# Changes to a minibinder against a DUF861 domain-containing protein

The target was a DUF861 domain-containing protein from a Gammaproteobacteria bacterium.

Target sequence: MAMKYFNKAQSKEISSLNIDGINAFLQDTVASENEAAPISGGFFRMEAGNPLEYTYSYDECKIMLEGEMSLTEKGGETVQMKPGDVVYFDAGTTITFSSESSGTAFYVGQRKFGVL

Starting binder, the first template: VKKKKKKKEREFRKLKKYIRNVAKNTKDPEFKKELAKLLKKLKTPEDLEKVMEELRELAMEYGVQPGFMIYLQQ

Backbone model:
Amino acid sequence: MAMKYFNKAQSKEISSLNIDGINAFLQDTVASENEAAPISGGFFRMEAGNPLEYTYSYDECKIMLEGEMSLTEKGGETVQMKPGDVVYFDAGTTITFSSESSGTAFYVGQRKFGVL
Amino acid sequence: VKKKKKKKEREFRKLKKYIRNVAKNTKDPEFKKELAKLLKKLKTPEDLEKVMEELRELAMEYGVQPGFMIYLQQ
Repeated sequence: MAMKYFNKAQSKEISSLNIDGINAFLQDTVASENEAAPISGGFFRMEAGNPLEYTYSYDECKIMLEGEMSLTEKGGETVQMKPGDVVYFDAGTTITFSSESSGTAFYVGQRKFGVL
Repeated sequence: VKKKKKKKEREFRKLKKYIRNVAKNTKDPEFKKELAKLLKKLKTPEDLEKVMEELRELAMEYGVQPGFMIYLQQ
């Protein structure tokens, strides 16, 4: 019902996705209580390792915060995300995420908290 | 029907492995204990959907990101 504030949210621990060989980390920070059109926001980090392929079932925006991350759309282009860059995905989009070092983004996806 | 049964069997095996991975990685003994209980409930592929929902709720209770749907796509 009100503003929700998360002090130093970027510095908090981001859970591993627990996928062997893929050094990917994701943690929802907050979600709306709106049942008709929920949003969930959080942090996503890729570290060096095997790429992560993912097909969205919801719309999402990401803004790059730190480091670098390569994103390849299936059947499309590859972009190199740097801090300040924004990317948007429609539901149905398949993306491969990778980094040669480390990259962290903040996302907002149209989904309930923890549903991914 | 054969295609759907094979898909559920694959998802069943993946969910068991995913829960074991989460349990191995957590340092919270109560979460680990609850994950062990949940794993015992996953006896057949027919348990899949119920256990998936319980896992999501349990993980959120302990501040751990549920990520099985991403794991499953791998």

All structures and binding effects here were predicted by computation, and none was measured.

## R to K at position 56, M to Y at 60, Y to E at 71

This mutant was predicted to bind more weakly and was set aside. In the binder's third helix, R56 had hydrogen-bonded to the backbone of target F113 and rested against G114 and V115, whereas lysine made no lasting contact. Y60 still lay against target F113, and E71, in the fourth helix, against target I19. Losing the arginine's contacts was a plausible cost, though the changes were not separated.

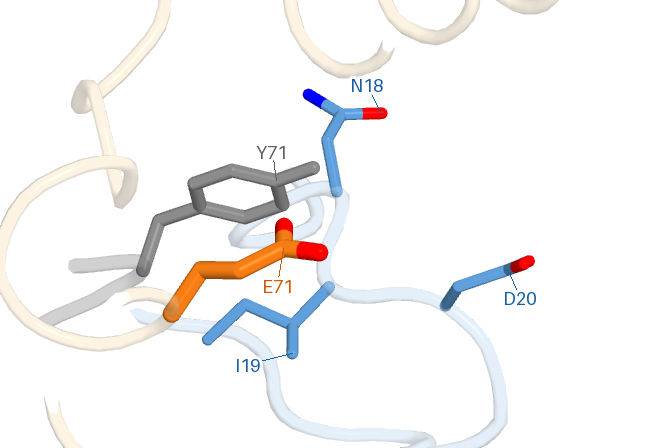
Y to E at position 71 beside target N18, I19 and D20, with the old side chain gray, the new one orange and target residues blue. These views use one predicted model apiece and draw its polar contacts as dashes; the text goes by what most predictions agree on, which may be fewer bonds.

## M to E at position 69

The change was predicted to be advantageous, and the mutant became the template. In the fourth helix, M69 had leaned on the target's last residue, L116, with a hydrogen bond between their backbones. Glutamate kept the packing and bonded to that backbone through its side chain instead. Its length and polar tip may have suited the end of the target chain.

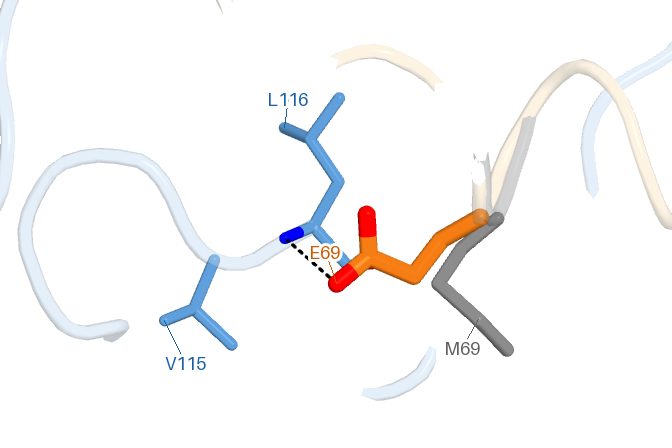
M to E at position 69, with target V115 and L116.

## G to A at position 67

By the model, this mutant was more likely to bind, and it replaced the template. Both glycine and alanine, in the loop before the fourth helix, only grazed target L17 and L116, and binder E69 lost its hydrogen bond. The contacts did not explain the gain; alanine may have steadied the loop while adding little bulk.

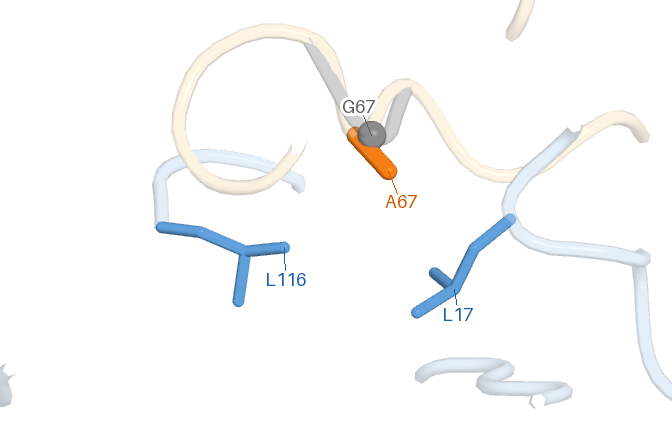
G to A at position 67, with target L17 and L116.

## K to R at position 16

This change was predicted to be tolerated, with no clear benefit, so the template stayed. It preserved a positive charge in the first helix, where neither side chain engaged the target.

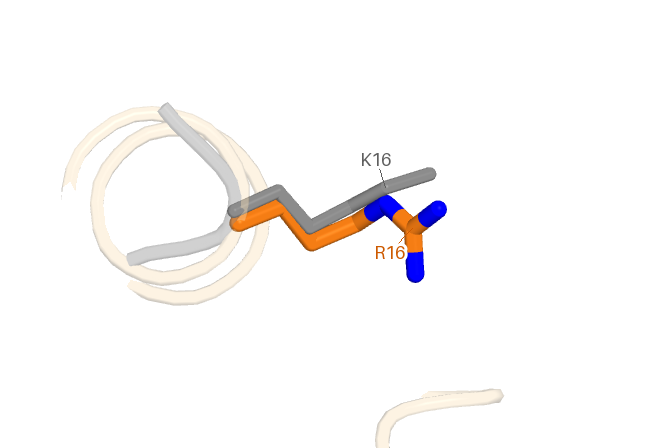
K to R at position 16, with no target residue near enough to draw.

## E to D at position 69

Aspartate was predicted to impair binding severely and was not kept. It still touched target L116, and the backbones of binder F68 and D69 now bonded to that residue, while binder Y71 left target I19. With the charge unchanged, the shorter side chain may have shifted how the fourth helix sat.

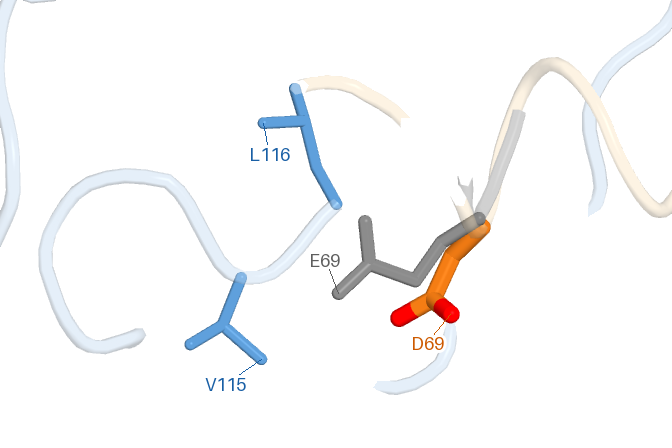
E to D at position 69, with target V115 and L116.

## R to Q at position 56, I to L at 70, Y to W at 71

Together these changes were expected to hurt badly, and they were discarded. Q56 retained the arginine's hydrogen bond, by then to the backbone of target G114, but lost V115. In the fourth helix, L70 met target L17, Y54 and L116 as isoleucine had, while W71 gave up target I19. Binder Q65 also lost its backbone bond to target S15. No single change could be blamed.

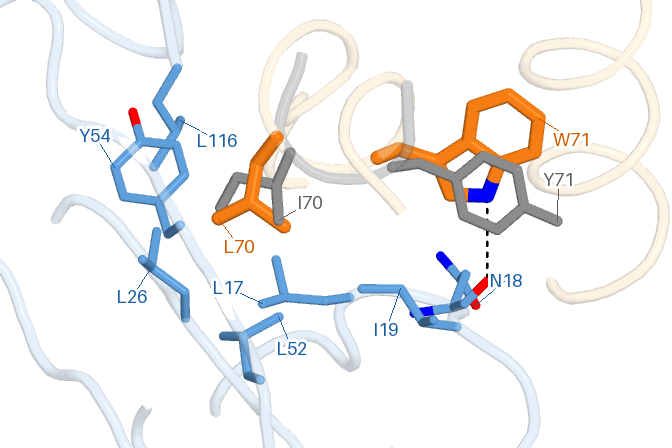
I to L at position 70 and Y to W at 71, with target residues including L17, I19, Y54 and L116.

## K to R at position 6, T to S at 44, M to L at 60

This combination was predicted to improve binding, and all of it was carried into the template. Positions 6, in the first helix, and 44, in a loop, had no stable target contact before or after. Leucine took over methionine's place against target F113, a reasonable pairing of aliphatic side chain and aromatic ring. The backbone of binder G63 gained a hydrogen bond to target Q27, and binder E69 recovered its bond to L116. The credit belonged to the set as a whole.

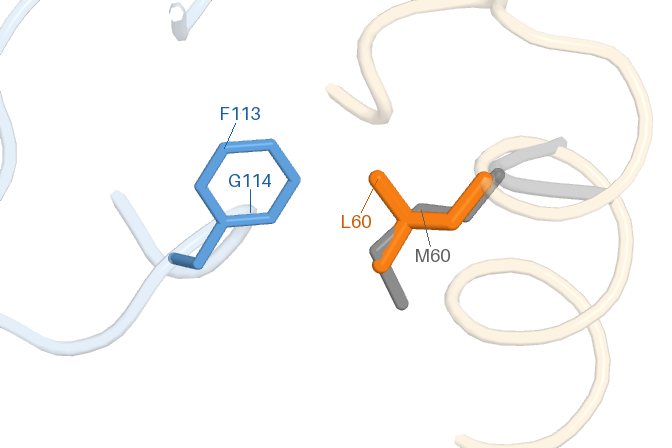
M to L at position 60, with target F113 and G114.

## Q to L at position 65, I to A at 70, Q to S at 73

The model made this mutant far less likely to bind, and it was dropped. No reliable bound arrangement emerged. In the template, loop residue Q65 had lain along target L26, Q27 and D28, hydrogen-bonding to S15 and the D28 backbone. I70 had covered a hydrophobic patch, and Q73, also in the fourth helix, had touched target Y54 and bonded to the T55 backbone. Removing a polar group and shortening the other side chains probably weakened several anchors at once.

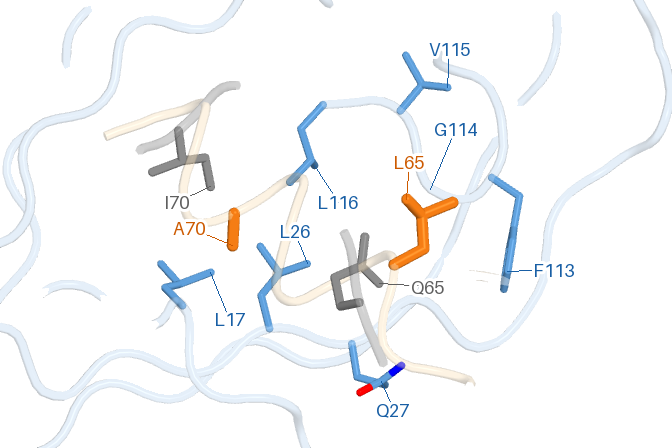
Q to L at position 65 and I to A at 70, overlaid on the template's pose, with target residues including L17, L26, Q27 and L116.

## P to F at position 66

Phenylalanine was predicted to be damaging, so proline stayed. In the loop, P66 had fitted against target G114, which the larger ring only brushed. Binder R56 lost target V115, and binder G63 lost its bond to Q27. A new salt bridge from binder K17 to target D20 did not compensate. Proline's rigidity may have helped organize this loop.

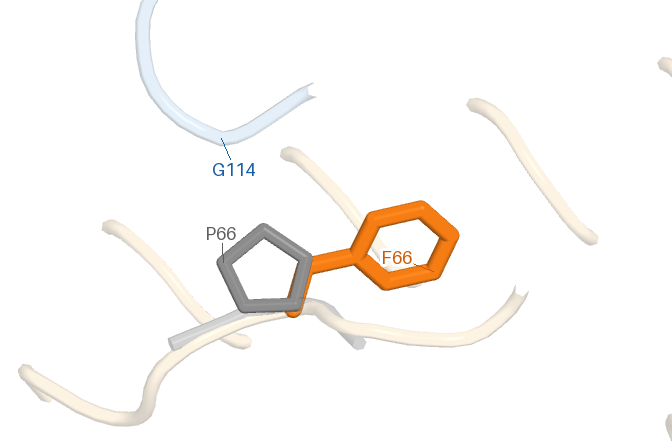
P to F at position 66, with target G114.

## E to H at position 69

Weaker binding was predicted, and the template was retained. Histidine still rested on target L116, but a bond between backbones replaced glutamate's side-chain hydrogen bond, and binder G63 let go of target Q27. The ring perhaps fitted less well than glutamate's flexible, acidic arm.

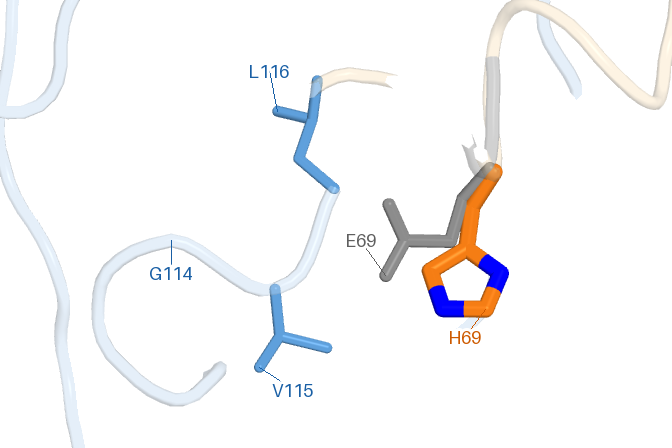
E to H at position 69, with target G114, V115 and L116.

## I to R at position 70

This change was expected to hurt greatly and was rejected. Arginine kept isoleucine's contacts with target L17 and Y54 and added a hydrogen bond to Y58, but it lost L116 and approached target R111. Placing a charge in a hydrophobic patch, near another positive charge, probably outweighed the new bond.

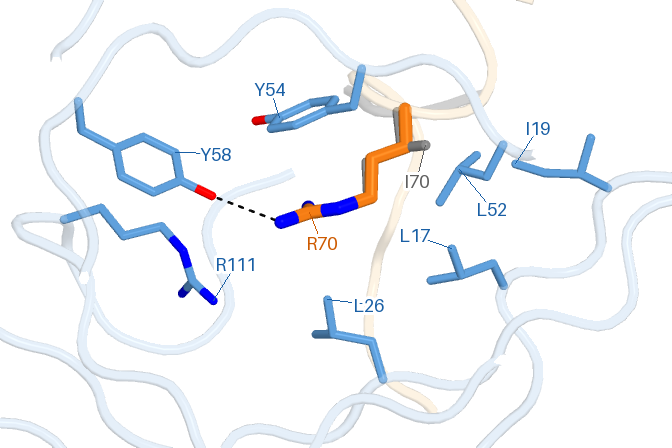
I to R at position 70, with target residues including L17, Y54, Y58 and R111.

## R to K at position 56

On its own, lysine was predicted to impair binding, and arginine remained. R56 had bonded to the backbone of target G114 and lain against V115; K56 hardly reached either. Since the charge was conserved, arginine's reach and broad hydrogen-bonding head seemed to be what mattered.

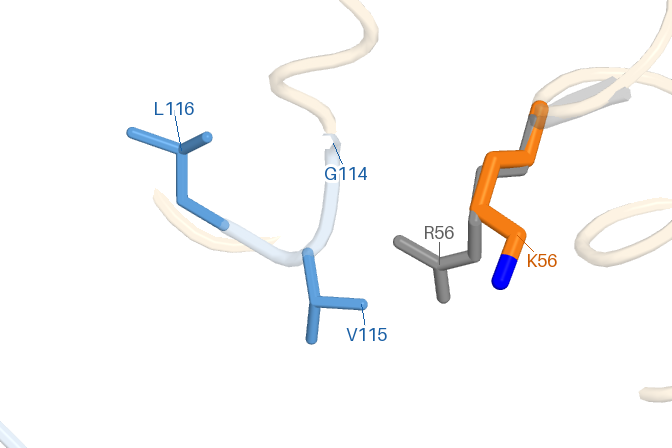
R to K at position 56, with target G114, V115 and L116.

## A to F at position 67, E to F at 69, Y to V at 71

The mutant was predicted to bind much more weakly and was not adopted. Unlike alanine, F67 pressed against target S15, S16, L17 and L26. F69 added target V115 but could not make glutamate's side-chain bond, and V71 lost target I19. Binder N21, V22 and N25 all lost hold of target N18, suggesting that the added bulk displaced the first helix.

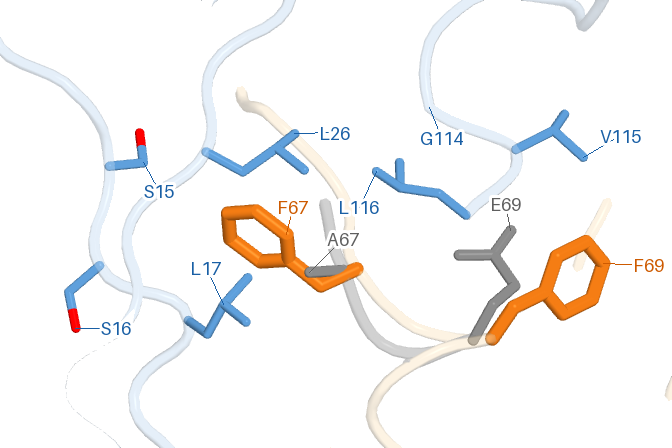
A to F at position 67 and E to F at 69, with target residues including S15, L17, L26 and L116.

## K to L at position 17, N to A at 21, A to K at 67

These changes were predicted to be strongly damaging, and the template stood. In the first helix, L17 lost lysine's faint contact with target D20, and A21 lost asparagine's bond to the target N18 backbone. K67 reached much farther than alanine, bonding to the backbones of target S15, S16 and L26, yet binder V22 and N25 also left N18. Either the missing asparagine or the long lysine could have loosened that helix.

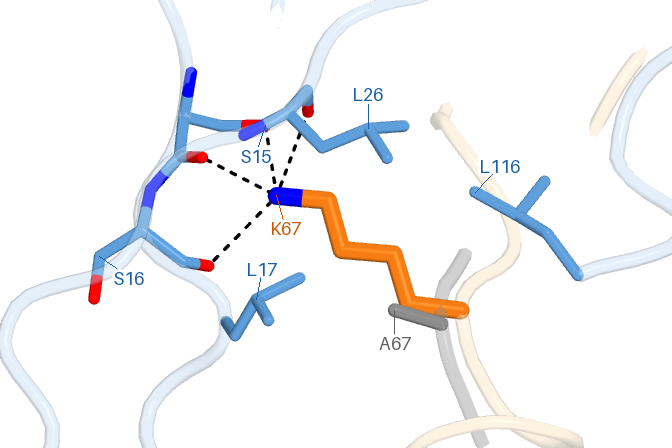
A to K at position 67, with target S15, S16, L17, L26 and L116.

## N to V at position 25, Q to A at 65, Q to F at 74

By the model, binding became far less likely, and the mutant was abandoned. It could not be placed on the target with confidence. N25, in the first helix, had bonded to target N18, Q65 to the D28 backbone, and the terminal Q74 to the E53 backbone. None of the replacement side chains could hydrogen-bond, which may have mattered at any of these sites.

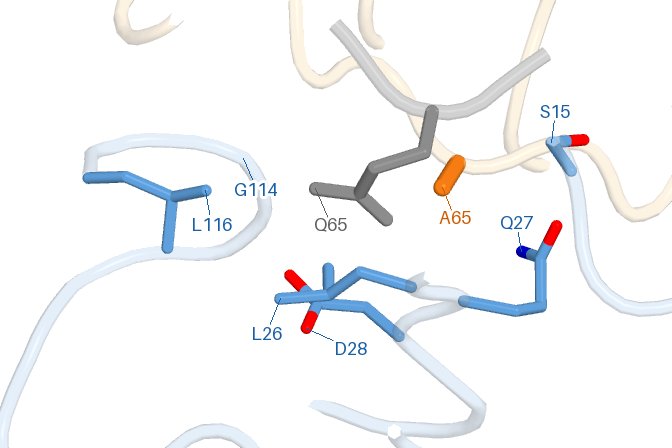
Q to A at position 65, with target residues including S15, L26, Q27 and D28.

## Y to F at position 18, V to A at 64, Q to Y at 65

A large loss of binding was predicted, so these changes were left behind. The model found no dependable pose. Y18, in the first helix, had only skimmed target L17 and N18, and loop residue V64 had skimmed target S15 and Q27. The well-connected Q65 was therefore the likeliest source of the loss, although it was never changed alone.

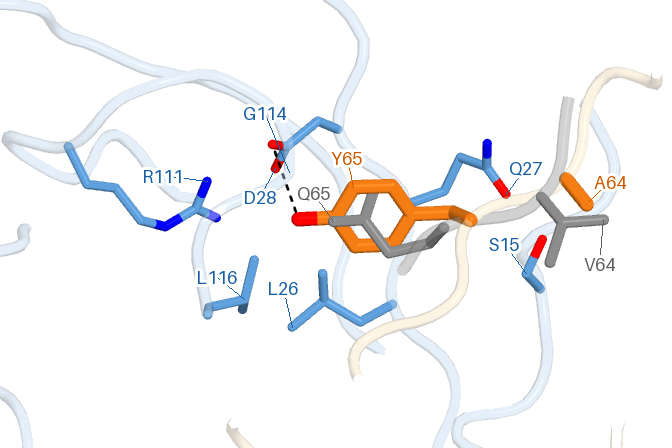
Q to Y at position 65 and V to A at 64, with target residues including S15, L26, Q27 and D28.

## Q to W at position 74

Tryptophan was expected to hurt substantially and was not retained. At the binder's end, it preserved glutamine's contact with target I19 and its bond to the E53 backbone, while adding target I22 and L52. These contacts did not account for the result; more hydrophobic packing was no guarantee of a better prediction.

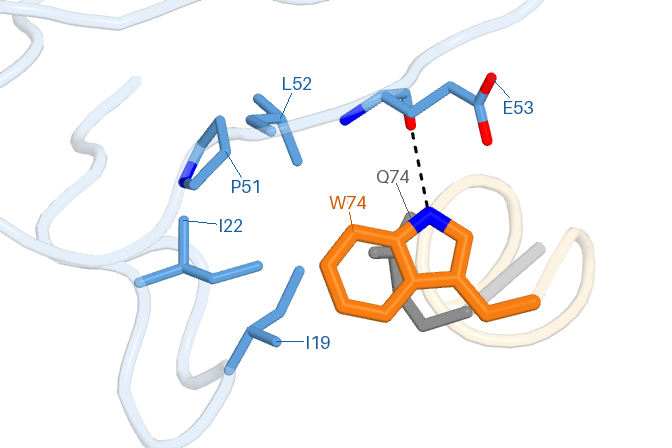
Q to W at position 74, with target I19, I22, P51, L52 and E53.

## The best design and what the target favored

The best design carried K to R at position 6, T to S at 44, M to L at 60, G to A at 67 and M to E at 69. It was predicted to bind far more tightly than the start, with a confidently modelled interface.

Final sequence: VKKKKRKKEREFRKLKKYIRNVAKNTKDPEFKKELAKLLKKLKSPEDLEKVMEELRELALEYGVQPAFEIYLQQ

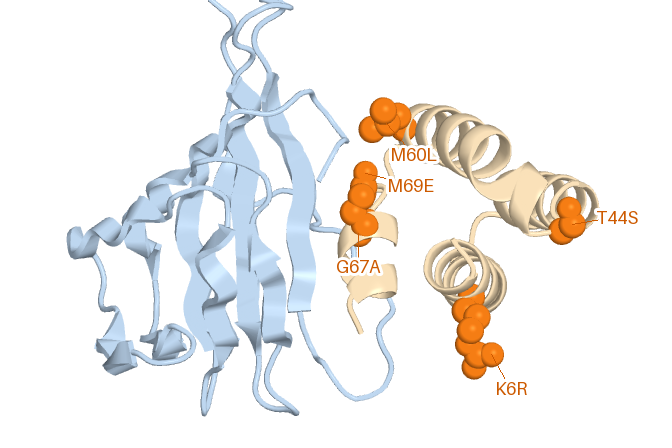
The final complex, with the target pale blue, the binder pale orange and side chains that differ from the start as orange spheres.

The predictions favored an interface carried by the binder's last loop and helix. Position 70 suited a hydrophobic isoleucine against target L17, Y54 and L116. Along the target's tail, they preferred arginine at 56, proline at 66 and glutamate at 69, with leucine at 60 supported only in combination. Position 67 did best with a small alanine.

They also favored keeping glutamine at 74, by target I19 and E53. Evidence from combined changes supported glutamine at 65 along target L26 to D28, glutamine at 73 by target T55, tyrosine at 71 against target I19, and asparagines at 21 and 25 holding target N18.

The predictions argued against a positive charge at 70, lysine at 56, aspartate or histidine at 69, large rings at 66 or 74 and, less certainly, bulk at 67, even when these changes brought new contacts.